# Mutations at the interface of a minibinder with a DUF460 protein

An arginine stood out on one helix of the target site, placing a positive charge beside a nonpolar patch of isoleucine and valine. The target was a DUF460 domain-containing protein from unclassified Candidatus Nanohaloarchaea, possibly a single domain of it, and the binder had 82 residues. Nothing was measured: all structures and outcomes were computed predictions.

Target sequence: MNEKPLIIGIDPGNTSAVAALNLNGETEFLISRKEFSHHEIIRIIVENGYPLVIAADREEIPSTVNKIASSLGAKKFTPENDLSRRRKDKLGKGDNSHEKDAYASALHAYKSLSKQIRKINSRAETDSEKLDVARKHLLKT

Starting binder: YFLNTDIELELVDIDDKNPNLAIYRADVLDIDGKTHRVHVFADKATGEFDIKITGNPFISEEAREELIRLVAEKMRAILAAQ

In silico complex, binder last:
């Protein structure tokens, strides 16, 4: 689905994880790989939809996540304060801690942008229409 | 089909481990004002590249084929200039 709007969470490291949520908060994919290059991460994201948001779990965006967001042309989202271990444990899903942290980042961004997302969903029904609304009200394009 | 056929591919990434692997990006507006986001995954060592397009659906298959042709022409020119 090349047009599917995505909210992406990334947990970088020696093992990196990528979580993708749609605009209904449903998981589109959740994947982790050892030595997961940013080149491969970007490819998987663009093969599965249109990344609106790239989220991290820290107030200061990690350099790897920042580069991926810039390469994708996506909006960068960071929490006002670093997400605590307790908060990430509460929000996280996945088969390992990396996937749980990536998912927590995406879900936190989804919840934080809930007003904008509800506006998109109320004004549009199809993924294509949602992209049009998102460009005007979320991405300012 | 497109408001601007002079596609500007911007280099947005070079792989950390292999500097021959690069990603280029462009946003292309069609005649209806819909945006198509292009990523080109290029290998400078082989001259090969792969085009991925996201965003709004194309008006027609002919429009998609034309964008791919325009992007491929630009990418080949960039690779040849190295």

The binder laid four strands across the target helices bearing Arg43 and Ser71. One binder loop lay near target His38, and another reached target Ser128 and Asp132. Each trial mutated the running best, initially the starting design.

## The central sheet and its flanking loops

Trial 1 combined Asp16Arg and Arg25His. Binder Asp16, in a loop, had rested against target His38, while Arg25, on the second strand, had hydrogen-bonded to the backbone of target Ser70 and Ser71. When both mutations were applied, predicted binding went down. Neither new residue kept a steady target contact. Histidine was probably too short to replace the arginine, although the two effects were not separated.

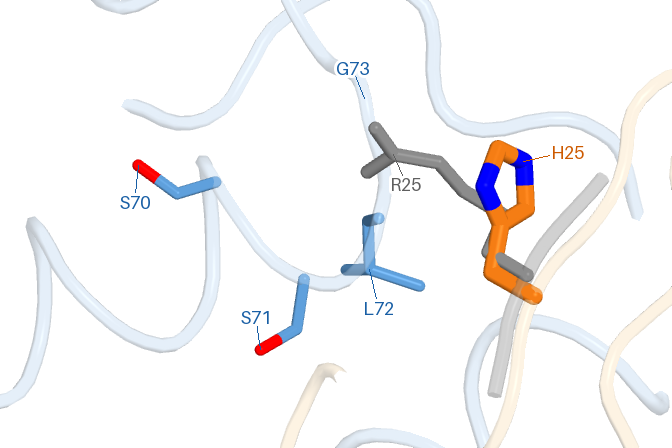
Arg25His near target Ser70, Ser71 and Leu72, with the old side chain in gray, the new one in orange and target residues in blue. The close-ups each come from a single predicted structure, whose polar contacts are dashed; only those that persist from model to model count as bonds in the text.

Trial 2 paired Ile23Leu with Phe41Gln on adjacent strands. Binder Ile23 had touched target His39 and Ile42, and Phe41 had covered target Ile42, Arg43 and Val46. Swapping in the pair left a weaker predicted binder. Leucine kept the same partners, whereas glutamine hydrogen-bonded to target Arg43 and the His39 backbone but left Ile42 and Val46. The polar bonds apparently did not repay the lost nonpolar packing.

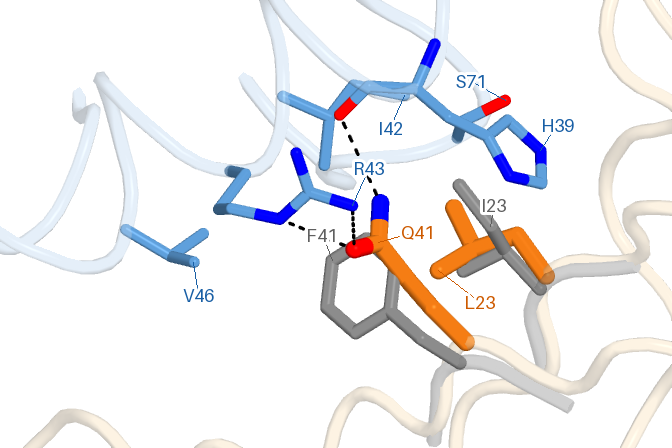
Phe41Gln and Ile23Leu with target His39, Ile42, Arg43 and Val46.

In trial 3, Asp16Asn removed the charge from the binder residue lying against target His38. The variant was predicted to bind about as strongly as the running best and was not kept. Asparagine preserved the contact and added a hydrogen bond to the His38 backbone, suggesting that the charge mattered little.

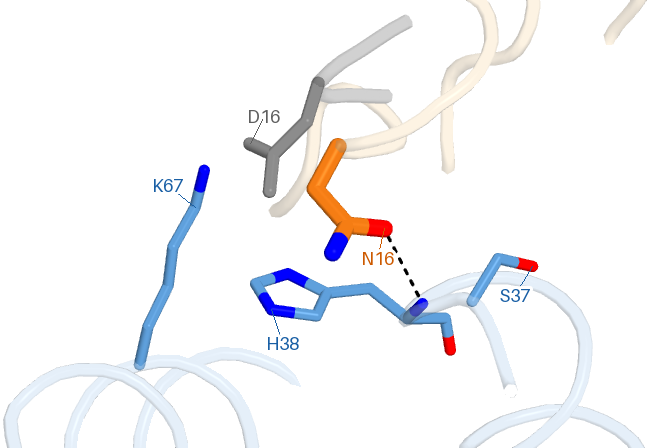
Asp16Asn beside target Ser37 and His38.

Trial 4 tested Phe41Glu, putting an acid where the binder's ring had met target Ile42, Arg43 and Val46. The computed call was greatly weakened binding relative to the running best. Glutamate formed a salt bridge with Arg43, but the ring's packing vanished and binder Asp50 lost its own bridge to that arginine. The mutation seemingly traded one ion pair for another while uncovering the nonpolar patch.

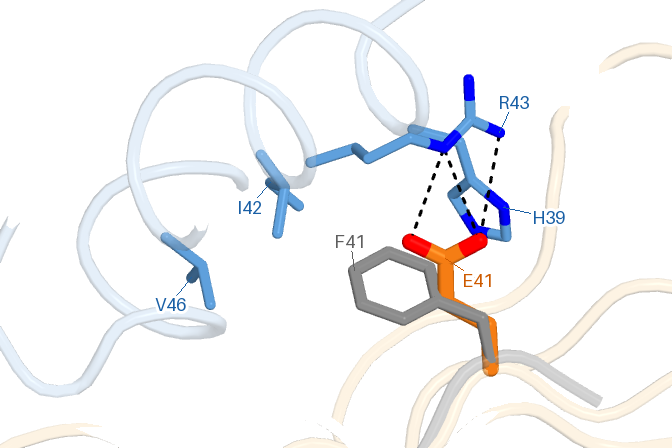
Phe41Glu facing target Ile42, Arg43 and Val46.

Trial 5 lengthened a binder loop side chain through Asn56Gln. The asparagine had hydrogen-bonded to target Ser128, Asp132 and Arg135. In the model, the variant behaved as an improved binder, and it became the running best. Glutamine gave up Arg135 but kept the other bonds and settled against target Ser128 and Leu131. Its extra methylene probably allowed closer packing while preserving the amide's ability to donate and accept hydrogen bonds.

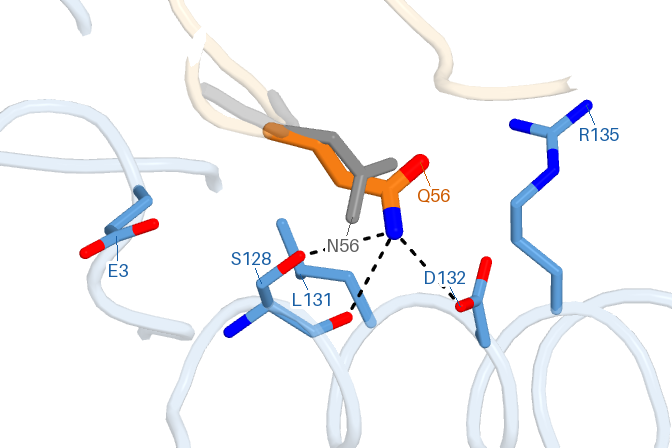
Asn56Gln among target Ser128, Leu131, Asp132 and Arg135.

In trial 6, Asp16Gly deleted the binder side chain that leaned on target His38. With this mutation applied, predicted binding stayed about level, and Asp16 was retained. Glycine made no steady contact with the target. Together with the asparagine result, this suggested that the position contributed little.

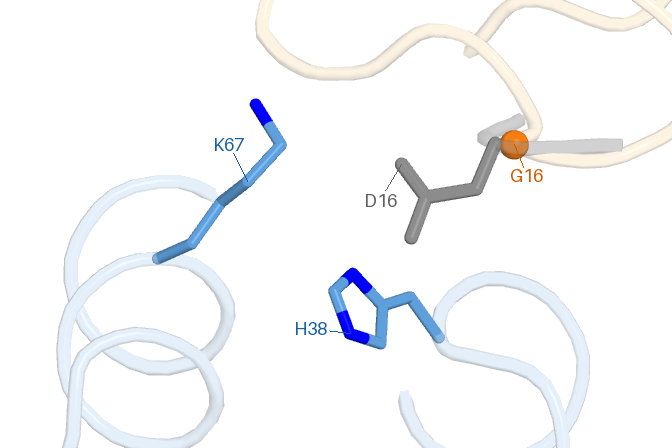
Asp16Gly with target His38 and Lys67.

## The fourth strand and the loop beyond it

Trial 7 joined Arg25Thr to Thr54Tyr. Binder Arg25 had held the backbone of target Ser70 and Ser71. In the running best, Thr54 had bonded to the backbone of target Asn2 and Gly49 and touched Asn2 and Tyr50. Swapping in both left a far weaker predicted binder. Thr25 had no steady partner, and Tyr54 lay against target Asn2, Val46 and Tyr50 without the former bonds. Losing hydrogen bonds to the target backbone at two places plausibly explained the drop.

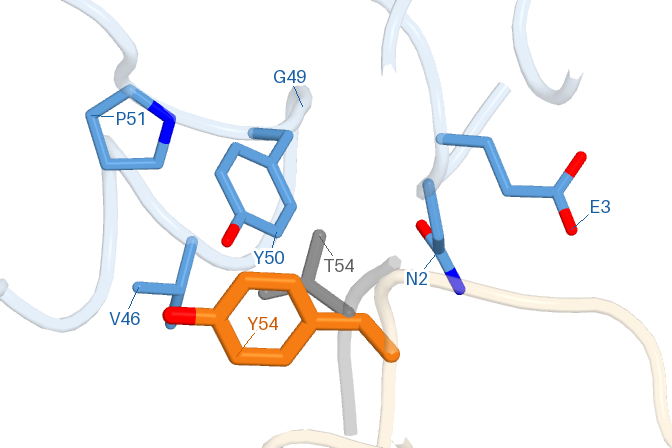
Thr54Tyr near target Asn2, Val46, Gly49 and Tyr50.

Trial 8 introduced Leu21Lys and Lys52Phe. Binder Leu21 had only grazed target His39, while Lys52 had lain along target Val46 and formed a salt bridge with Glu47. The variant was expected to bind less strongly. Lys21 remained marginal, and Phe52 contacted target Arg43, Val46 and Glu47. The missing salt bridge was the likelier cause, even though phenylalanine also removed a positive charge from the vicinity of Arg43.

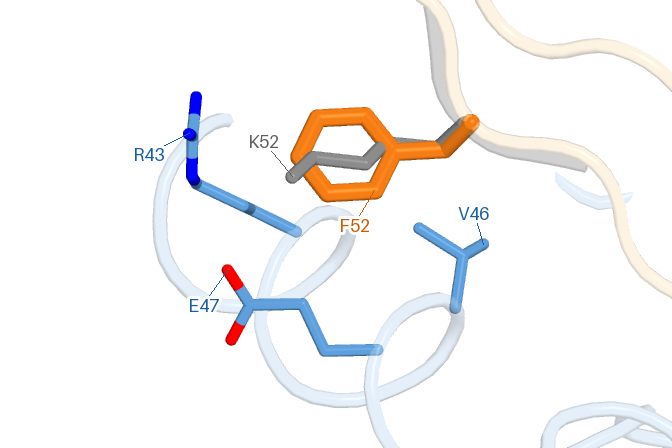
Lys52Phe against target Arg43, Val46 and Glu47.

Trial 9 used Lys52Asp alone, reversing the binder charge that had paired with target Glu47. Binding was predicted to be greatly weakened relative to the running best. Aspartate still touched target Val46 but brought its negative charge close to Glu47. Attraction had probably become repulsion, consistent with a larger loss than in the phenylalanine trial.

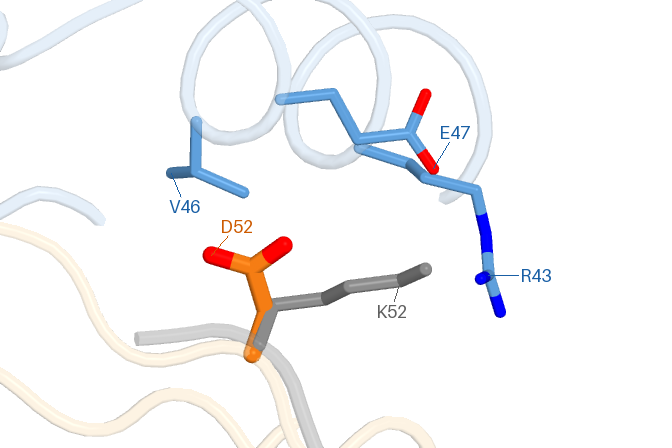
Lys52Asp with target Arg43, Val46 and Glu47.

Trial 10 combined Asp50Asn and Gln56Met. Binder Asp50 had formed a salt bridge with target Arg43, and Gln56 had hydrogen-bonded to target Ser128 and Asp132. The modelled variant behaved as a severely compromised binder. Asn50 scarcely reached Arg43, and methionine rested on Ser128 and Asp132 without hydrogen bonds. Both mutations removed polar interactions, so either could have driven the result.

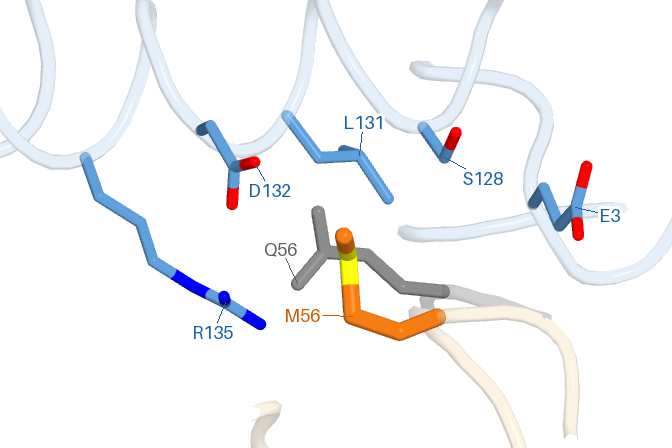
Gln56Met beside target Ser128, Leu131 and Asp132.

Trial 11 added positive charge to two binder loops with Asp15Arg and Gln56Lys. Asp15 had touched target His39 and bonded to it through its own backbone, while Gln56 had engaged target Ser128, Leu131 and Asp132. When the pair was applied, predicted binding fell sharply. Arg15 kept only the packing. Lys56 bonded to Ser128 and gained a salt bridge with Asp132, but lost Leu131 and the Ser128 backbone. The new ion pair apparently could not offset the combined losses.

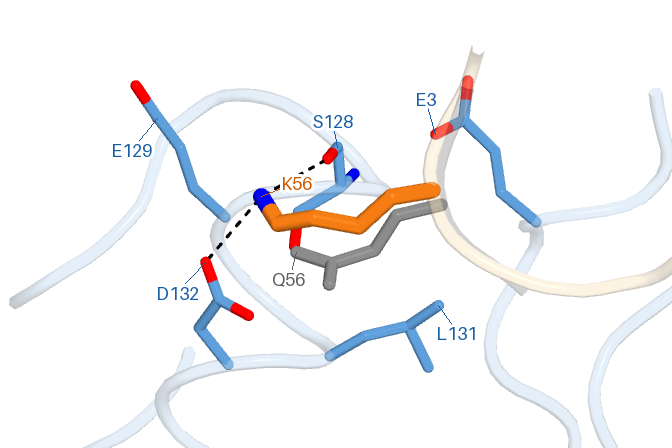
Gln56Lys near target Ser128, Leu131 and Asp132.

## The second and third strands

Trial 12 made Arg25Gln and Lys44Leu. Binder Arg25 had bonded to the backbone of target Ser70 and Ser71, whereas Lys44, in a loop, had no steady target contact. Swapping these in gave a weaker predicted binder. Gln25 merely brushed target Ser71 and Leu72, and Leu44 found no partner. This pointed toward the arginine, whose long side chain can deliver hydrogen-bond donors to backbone carbonyls.

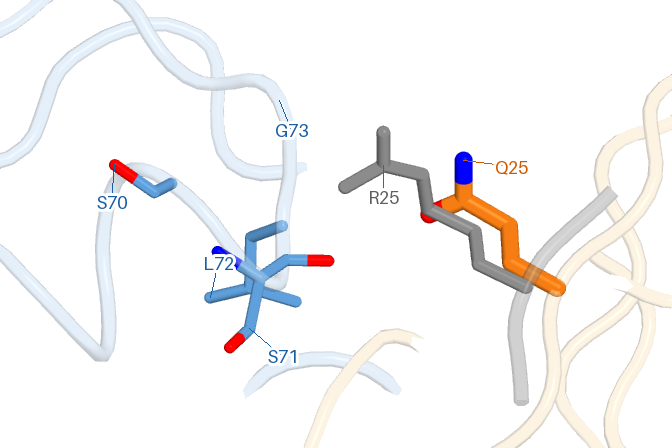
Arg25Gln with target Ser70, Ser71 and Leu72.

Trial 13 replaced two binder arginines through Arg25Leu and Arg37Tyr. Between them they had bonded to the target backbone from Ser70 to Gly73, and Arg37 had also lain against target Tyr50. The variant was predicted to bind far less strongly. Leucine hardly met Ser71, and tyrosine retained only the Tyr50 contact. Packing alone was probably a poor substitute for that row of hydrogen bonds.

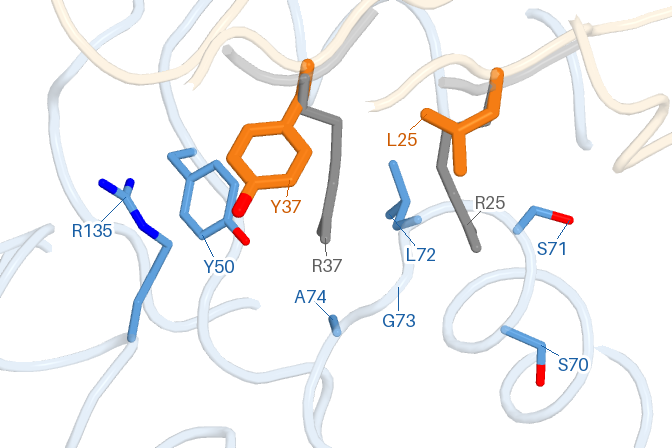
Arg37Tyr and Arg25Leu near target Tyr50 and Ser70 through Ala74.

Trial 14 paired Ile23Thr with Arg37Glu. Binder Ile23 had contacted target His39 and Ile42, and Arg37 had held the backbone of target Leu72 and Gly73. The computed call was weakened binding relative to the running best. Threonine hydrogen-bonded to target His39 but left Ile42, while glutamate bonded to target Tyr50 and released the backbone. A carboxylate cannot donate hydrogen bonds to carbonyls, which may have compounded the loss of nonpolar contact.

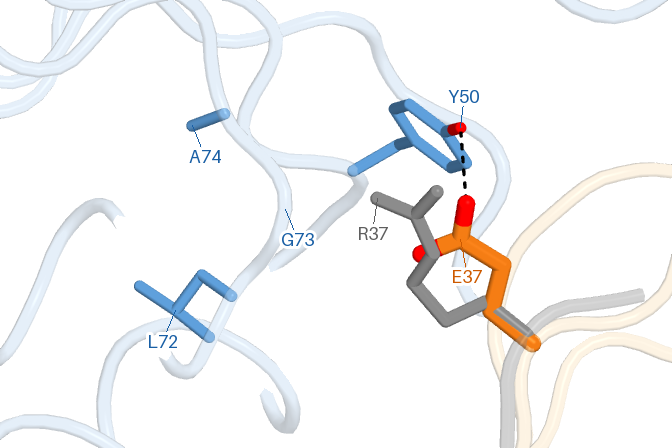
Arg37Glu facing target Tyr50, Leu72 and Gly73.

In trial 15, Lys34Arg altered a third-strand binder residue that had formed a salt bridge with target Asp132. The variant behaved in the model as roughly equivalent to the running best and was not adopted. Arginine made no steady target contact, so this bridge appeared dispensable.

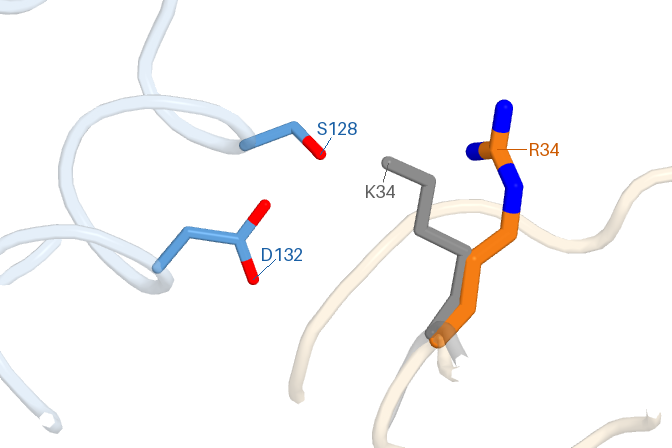
Lys34Arg with target Ser128 and Asp132.

## The sheet face and adjoining loops

Trial 16 combined His39Trp with the reversion Gln56Asn. The binder's own His39 had touched target Val46 and Leu72 and bonded to the Ser71 backbone, while Gln56 had engaged target Ser128, Leu131 and Asp132. With both applied, predicted binding stayed about flat, and neither was kept. Tryptophan covered target Val46, Ser71 and Leu72, and asparagine retained only a bond to Ser128. Since glutamine had earlier outperformed asparagine, the larger ring may have compensated for the reversion.

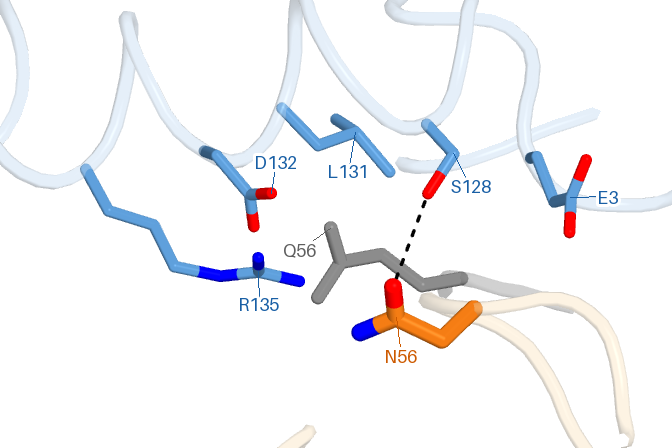
Gln56Asn among target Ser128, Leu131, Asp132 and Arg135.

Trial 17 introduced Lys17Ile and Ile23Val. Binder Lys17, in a loop, had formed a salt bridge with target Glu35, and Ile23 had sat against target His39 and Ile42. Swapping in the pair produced a stronger predicted binder, which became the running best. Ile17 lay against target Glu35 and Ser37, and valine kept both of its predecessor's partners. Nearby, binder Asp13 gained contact with target Ile42, and Asp15 bonded to target Ser37 and the His38 backbone. The loop may have fitted better, but similar shifts had accompanied poorer variants, and neither mutation was tested alone.

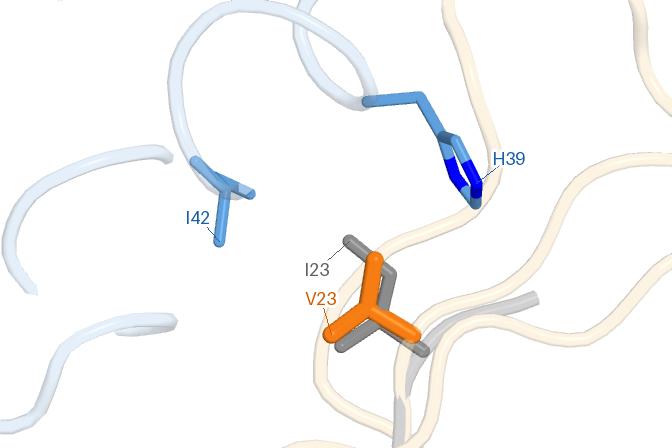
Ile23Val against target His39 and Ile42.

Trial 18 joined Ala42Val to Gly55Gln. Binder Ala42 had only skimmed target His39, while Gly55 had shared a backbone-to-backbone hydrogen bond with target Asn2. The variant was expected to bind less strongly. Val42 stayed peripheral, and Gln55 reached target Tyr50, Leu131 and Arg135 but lost the Asn2 bond. Glycine may have permitted a loop conformation that glutamine disfavored, although an effect of the valine was not excluded.

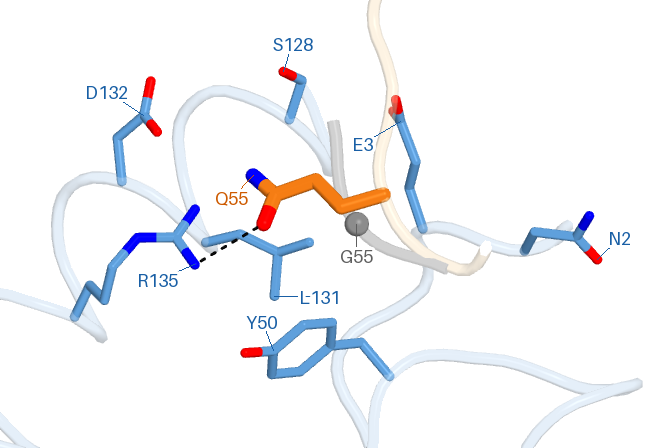
Gly55Gln near target Asn2, Tyr50, Leu131 and Arg135.

## The interface as a whole

The best design came from trial 17 and carried Lys17Ile, Ile23Val and Asn56Gln. Its predicted binding was far better than that of the starting design, and its interface was modelled with confidence.

Final binder: YFLNTDIELELVDIDDINPNLAVYRADVLDIDGKTHRVHVFADKATGEFDIKITGQPFISEEAREELIRLVAEKMRAILAAQ

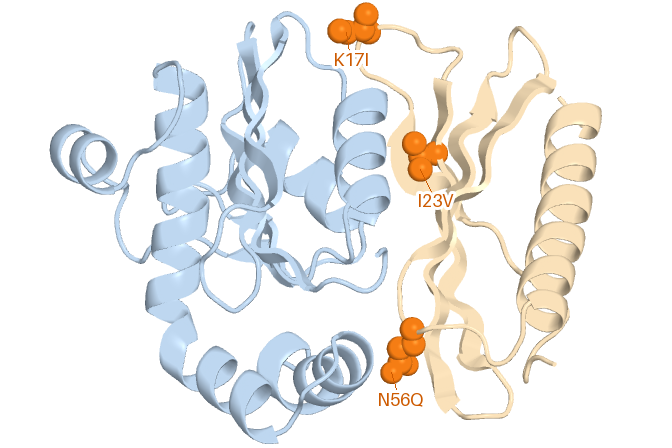
The final complex, with the target in pale blue, the binder in pale orange and the side chains changed by Lys17Ile, Ile23Val and Asn56Gln as orange spheres.

The predictions favored a nonpolar center, with binder Phe41 over target Ile42, Arg43 and Val46 and an aliphatic residue at position 23, where valine did best in company with Ile17. Beside this center they favored complementary charges: binder Lys52 opposite target Glu47 and, less certainly, binder Asp50 opposite target Arg43. The target backbone from Ser70 to Gly73 appeared to need long hydrogen-bond donors, supplied by binder Arg25 and Arg37, although these were only ever changed in double mutants. At binder position 56, glutamine best combined hydrogen bonding and packing against target Ser128, Leu131 and Asp132, and the paired trials supported keeping the small Thr54 and Gly55 near target Asn2.

Binder positions 16 and 34 tolerated the single mutations tried there. The changes to avoid, according to the predictions, were a polar residue in place of Phe41, an acid facing target Glu47, and shorter replacements for the two arginines. A new salt bridge or hydrogen bond generally did not help predicted binding when it came at the cost of central packing or a bond to the target backbone.